The target is a DUF2218 domain-containing protein from an unclassified Rathayibacter, possibly a single domain of it.

Target sequence: MIALRADVGGLDSRALPELLRRLRRHRHVQVGGRQWIAVLPEVGSVLLTDGAELVLDVLVERRALLPIVIDALEAELRRDGFRERLALRWSTPDAVPVPFR

Starting antibody Fv, numbered sequentially along each chain: VH: DVQLQESGPSLVKPSQTLSLTCSVTGDSVTNNNASWIRKFPGNRLEYMGYVINIENINYNPSLKSRISITRDTSKNQYYLDLNSVTTEDTATYYCANLVPYYWGQGTLVTVSA VL: DIVLTQSPATLSVTPGNSVSLSCRASQSVGSFLHWYQQKSHESPRLLIKAASTRMSGIPSRFSGSGSGTDFTLSINSVETEDFGMYFCQQGKNDNDTFGGGTKLEIK

This is the structural model for those sequences.
Amino acid sequence: MIALRADVGGLDSRALPELLRRLRRHRHVQVGGRQWIAVLPEVGSVLLTDGAELVLDVLVERRALLPIVIDALEAELRRDGFRERLALRWSTPDAVPVPFR
Amino acid sequence: DVQLQESGPSLVKPSQTLSLTCSVTGDSVTNNNASWIRKFPGNRLEYMGYVINIENINYNPSLKSRISITRDTSKNQYYLDLNSVTTEDTATYYCANLVPYYWGQGTLVTVSA
Amino acid sequence: DIVLTQSPATLSVTPGNSVSLSCRASQSVGSFLHWYQQKSHESPRLLIKAASTRMSGIPSRFSGSGSGTDFTLSINSVETEDFGMYFCQQGKNDNDTFGGGTKLEIK
Repeated sequence: MIALRADVGGLDSRALPELLRRLRRHRHVQVGGRQWIAVLPEVGSVLLTDGAELVLDVLVERRALLPIVIDALEAELRRDGFRERLALRWSTPDAVPVPFR
Repeated sequence: DVQLQESGPSLVKPSQTLSLTCSVTGDSVTNNNASWIRKFPGNRLEYMGYVINIENINYNPSLKSRISITRDTSKNQYYLDLNSVTTEDTATYYCANLVPYYWGQGTLVTVSA
Repeated sequence: DIVLTQSPATLSVTPGNSVSLSCRASQSVGSFLHWYQQKSHESPRLLIKAASTRMSGIPSRFSGSGSGTDFTLSINSVETEDFGMYFCQQGKNDNDTFGGGTKLEIK
């Protein structure tokens, strides 16, 4: 299992609530004050953390799937007019976020 | 932005161990993986191996008996050791991270007596 | 090993014209095929990941297509900064392999 993280930048104070509302239209559960687990198409369970930036955490089964999961997440995040406003930074953290443990 | 920089000797004698360091710097986003790739004279690229975490380490089978890739995450550094080098190991060595890969500048290593 | 065969080896083009670069895999790699550009004295730069996804900051004149064994990188209206080497890379299994490259040069 590989922890994959996306840090979502480029959102102003009005766009972030709108993106979060859209992502939560999928099946989801709140797991903290500013944290949700949502089930996104072609990705599976994603931990959404709303802080200084929106952070998405996902577990990927094997290395070869990283580009596929990245593509699926980018497609979902850039849907409905967010395409040109998002700045995505990807990483593979060593620590798995607590809600996924 | 993530920046990668290779460092180490530019000249190594045959039968010695080639040791290189990849230093990762950039913005606040931590990246905890590295791959090593080399480019031979004539523009042929060869994947050497990767480390993602302690459980996700892989080496090219052609190098498996001679290669070690390690890391020190407290320093954001990744290491390549290639044992028993020959002149056929002369190449430009790159470190890269994540898929898709961000590549370092590369360092030319010449293996010569 | 999965062998990637790139063709042509060299492609001469006048700026403003469009080109297509081919990468063929010896067995199916699904969509696990990536394209890199390497200009003279520079490091490789990822252009297209997963066959068709253009990386952020890459001009829209670059596009990728294909799946399985046959893949194409297209460059519409080639610009002078596009000349250099282009490599495909498969990442289907843990033993990544690269194609031999296509040199894009001015006609």

All structures and binding outcomes here are computed, and none has been measured.

In the first round, heavy Y50E is predicted to bind better than the starting design. The CDR-H2 tyrosine rests against target R63, and glutamate keeps that contact while adding a salt bridge. The arginine already pairs with light D96, so a second acidic partner plausibly explains the gain. This variant becomes the incumbent.

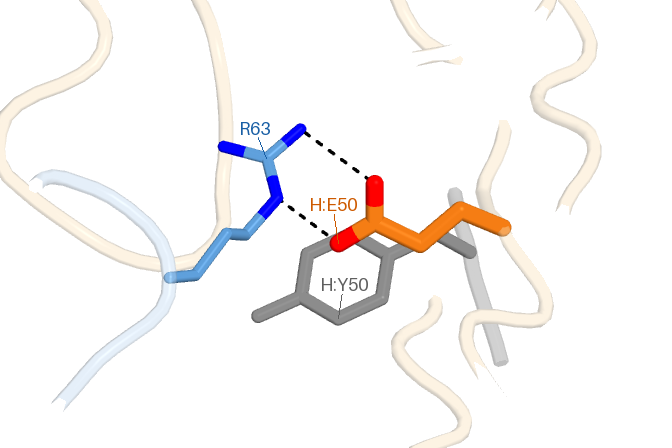
Heavy Y50E beside target R63, with the old side chain gray, the new one orange and the target blue. In every panel, a dashed line is a polar contact in that particular model; the text counts only contacts that most of the models share.

Round two combines heavy N33E, heavy P100F and light G91N, and predicted binding improves. In CDR-H3, proline has no steady contact, whereas phenylalanine lies against the hydrophobic target residues I70 and W90. Heavy position 33 only grazes target T92, before and after. Light N91 remains marginal too, though the backbone of neighbouring light K92 gains a hydrogen bond to target R62. All three edits are carried forward, their shares unresolved by this round.

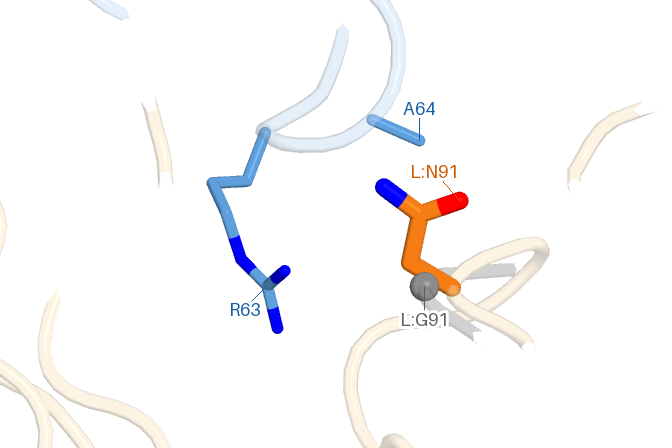
Light G91N with target R63 and A64.

Heavy F100P, which restores the proline, is predicted to bind worse than the incumbent. The packing on target I70 and W90 disappears, and heavy V99 loses touch with target L66. This reversal isolates position 100 and supports a real contribution in the model from phenylalanine, which stays.

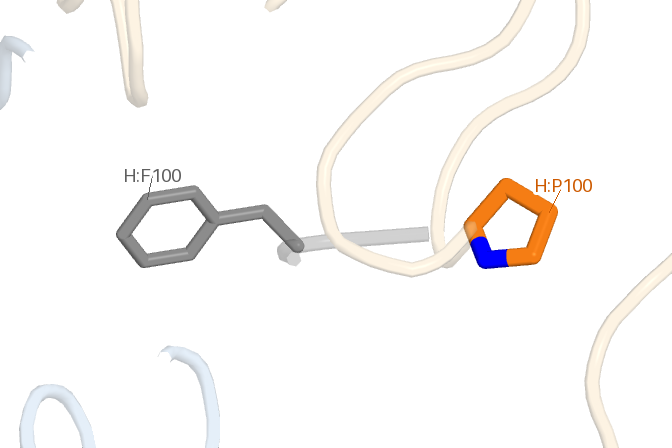
Heavy F100P, with the old binder laid onto the new pose and no target residue near enough to draw.

With heavy T30G, N31I and E50L together, the design is expected to bind worse. In CDR-H1, position 30 stays peripheral and I31 gains contact with target W90. Heavy L50 still touches target R63 but cannot form the salt bridge, and other CDR-H2 contacts with target P93 and M1 lapse. The missing charge is a likely cost, although the edits are not separated. None is kept.

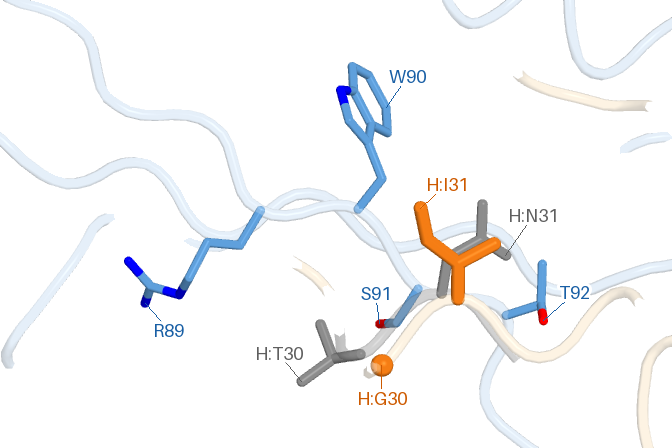
Heavy N31I and T30G with target R89, W90, S91 and T92.

Heavy V99D is predicted to bind far worse and is discarded. The CDR-H3 valine sits against target L66, and with aspartate the complex cannot be placed reliably. Burying a carboxylate against a hydrophobic helix surface is probably costly.

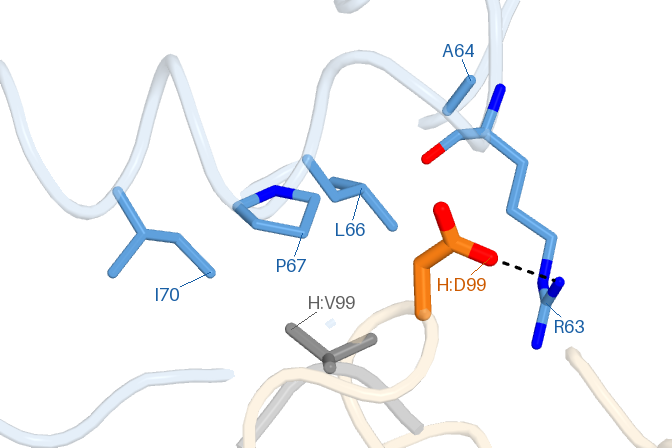
Heavy V99D with target R63, A64, L66, P67 and I70.

Predicted binding is about unchanged when heavy T30I, L98M and F100P are made together. Proline again gives up the aromatic contacts, but heavy I30 now meets target I70, S91 and T92, and heavy M98 reaches target P67 and I70. Since F100P alone is unfavourable, the other two edits appear to compensate, perhaps by covering I70 from other positions. The incumbent stands.

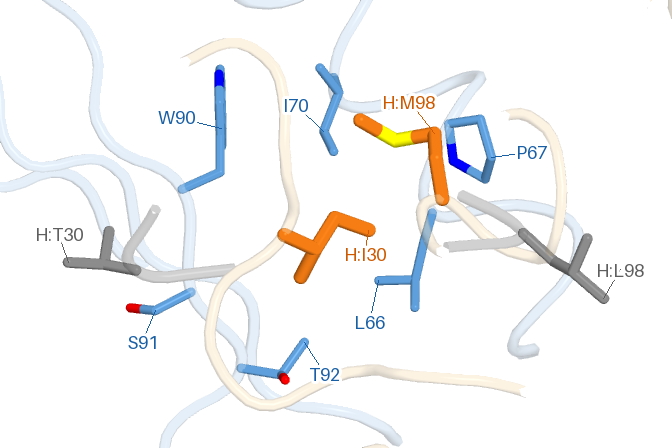
Heavy T30I and L98M with target L66, P67, I70, W90, S91 and T92, the old binder laid onto the new pose.

Round seven pairs heavy S28Y with light D96S, giving a design predicted to bind worse. The CDR-H1 serine touches target R89 and the CDR-L3 aspartate forms a salt bridge with target R63, while neither replacement holds a steady contact. Heavy E33 takes up a salt bridge to R63, evidently without making good the losses. Either edit could be responsible, and both are dropped.

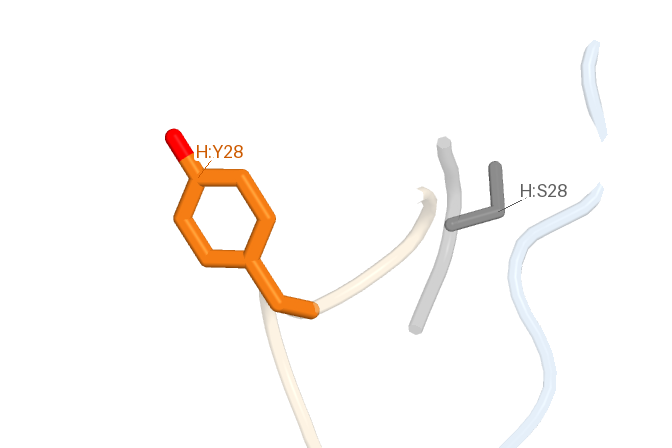
Heavy S28Y, with the old binder laid onto the new pose and no target residue within drawing range.

For heavy F100W, the prediction is worse binding. Tryptophan lies against target I70 and W90 just as phenylalanine does, so the contacts do not explain the decline. The larger ring may simply fit less well, and F100 is retained.

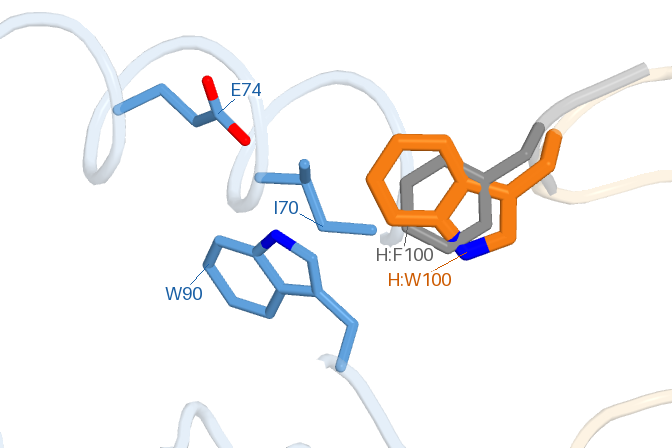
Heavy F100W with target I70, E74 and W90.

Heavy N53Q leaves the design predicted to bind far worse. The CDR-H2 asparagine hydrogen-bonds to the backbone of target P93 and lies against P93 and D94. Glutamine keeps the bond and reaches target I2 and the A3 backbone, but heavy I52 loses its hold on target R63 and T92. The extra methylene seems to displace the loop, costing more than the new contacts return, and the edit is rejected.

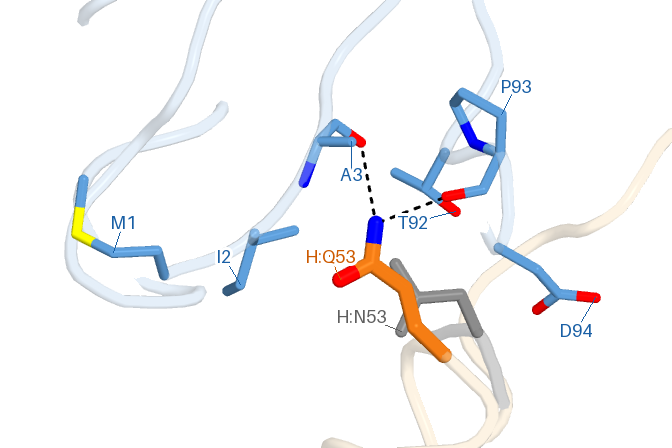
Heavy N53Q with target M1, I2, A3, T92, P93 and D94.

Round ten tests heavy V99Y, which is predicted to bind far worse. Tyrosine touches target P67 as well as L66, yet CDR-H2 loses contacts with target P93 and M1. Taken with the aspartate result, this suggests a site for a compact nonpolar side chain, where bulk shifts the wider interface. Valine remains.

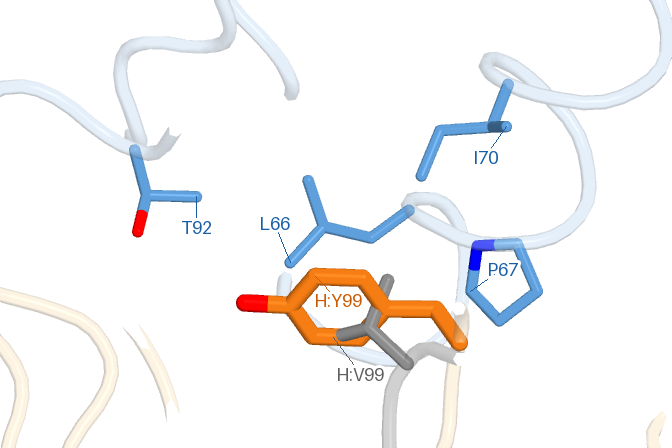
Heavy V99Y with target L66, P67, I70 and T92.

The edit heavy E50Q is expected to bind worse than the incumbent. Glutamine has nearly the shape of glutamate but offers target R63 a hydrogen bond in place of the salt bridge and packing. New light-chain contacts with target R62 and R63 do not compensate. Tyrosine, leucine and glutamine all appear in poorer designs than glutamate, which points to charge as the useful property. E50 is kept.

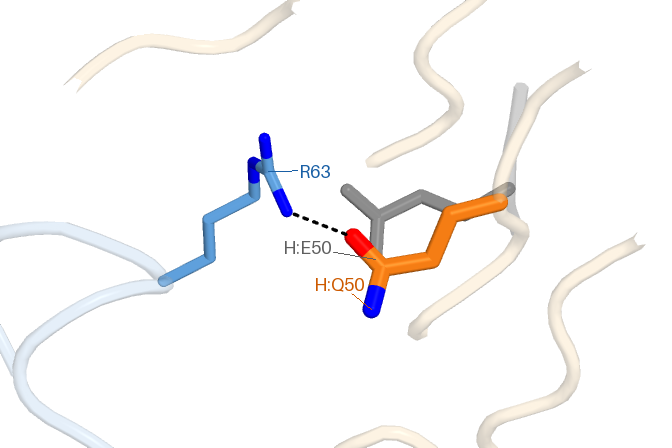
Heavy E50Q with target R63.

Far worse binding is predicted for heavy I52W. The CDR-H2 isoleucine nestles among target I2, R63 and T92, and its backbone hydrogen-bonds to T92. Tryptophan yields no dependable pose, presumably because the space is too tight for an indole, so the incumbent is unchanged.

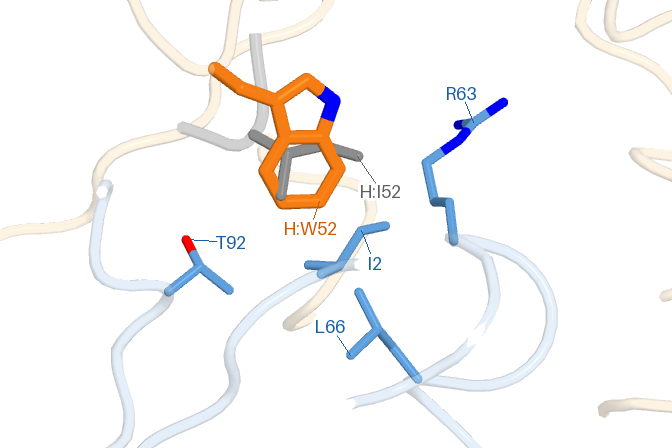
Heavy I52W with target I2, R63, L66 and T92.

Heavy T30R and N53S, introduced together, are predicted to bind better. Arginine only skims target W90 and S91, as threonine does. Serine gives up the hydrogen bond to target P93 and sits loosely by T92, P93 and D94. These contacts do not account for the gain, and neither edit is tested alone, though a short residue at 53 would fit the crowding inferred for glutamine. Both enter the new incumbent.

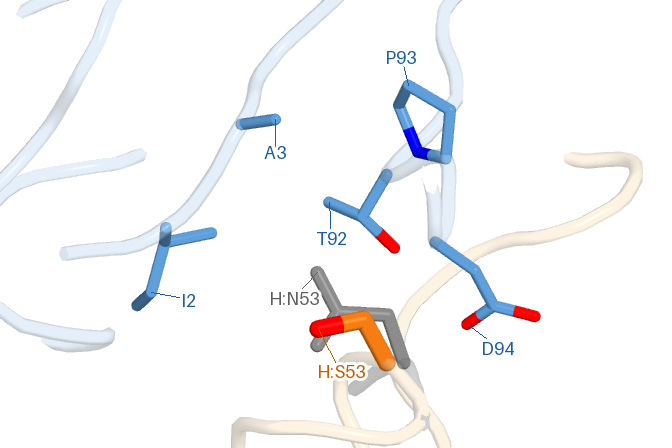
Heavy N53S with target I2, A3, T92, P93 and D94.

Round fourteen makes heavy I54L, N56Y and Y101T, and predicted binding is far worse. L54 preserves the contacts with target D94. Y56 still meets target I2 and adds R63, but forfeits the hydrogen bond to the M1 backbone, while T101 loses a faint contact with target P67. Hydrogen bonds from heavy S28, N32 and R71 to the backbone of target W90 and T92 also vanish. This suggests a disturbed fit along the target's strand, which cannot be assigned to one edit. All three are set aside.

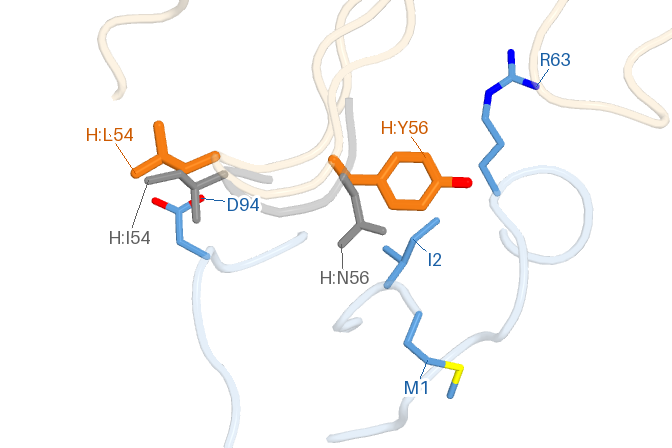
Heavy N56Y and I54L with target M1, I2, R63 and D94.

Combining heavy Y101G with light K49L gives a design predicted to bind far worse, with no reliable pose. The framework lysine forms a salt bridge with target D71 that leucine cannot make. The tyrosine hardly contacts target P67, but may support CDR-H3 in a way glycine cannot. The two effects are not separable, and neither edit is adopted.

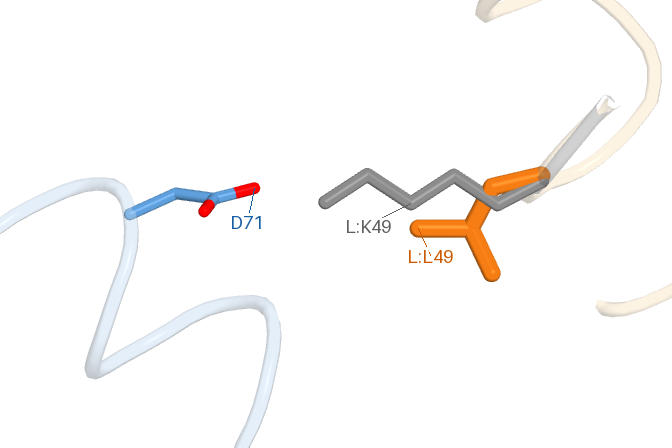
Light K49L with target D71, the variant laid onto the earlier design's pose.

The best design is therefore that of round thirteen, carrying heavy T30R, N33E, Y50E, N53S and P100F and light G91N. It is predicted to bind far better than the start, with a confidently modelled interface.

Final sequence: VH: DVQLQESGPSLVKPSQTLSLTCSVTGDSVRNNEASWIRKFPGNRLEYMGEVISIENINYNPSLKSRISITRDTSKNQYYLDLNSVTTEDTATYYCANLVFYYWGQGTLVTVSA VL: DIVLTQSPATLSVTPGNSVSLSCRASQSVGSFLHWYQQKSHESPRLLIKAASTRMSGIPSRFSGSGSGTDFTLSINSVETEDFGMYFCQQNKNDNDTFGGGTKLEIK

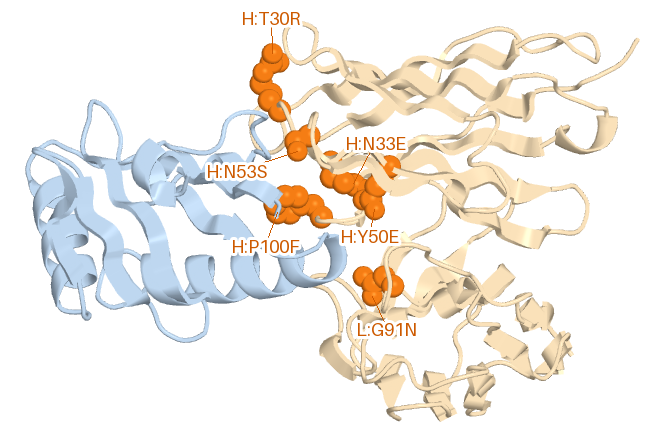
The final complex, with the target pale blue, the binder pale orange and side chains that differ from the start as orange spheres.

The predictions favor a binder that surrounds target R63 with acidic side chains, at heavy 50 and, less certainly, light 96. The hydrophobic surface of target L66, P67, I70 and W90 suits a compact valine at heavy 99 and phenylalanine at heavy 100, while heavy 52 suits isoleucine beside a short residue at 53. The best model also retains light F32 against target A64, L65 and I68, salt bridges from light K49 to target D71 and heavy R71 to target D94, and CDR-H1 hydrogen bonds to the backbone of target W90 and T92. The predictions disfavor neutralizing heavy 50, placing an acid at heavy 99, and enlarging heavy 52, 53, 99 or 100. Removing heavy Y101 also warrants caution, although it is only tested alongside other edits.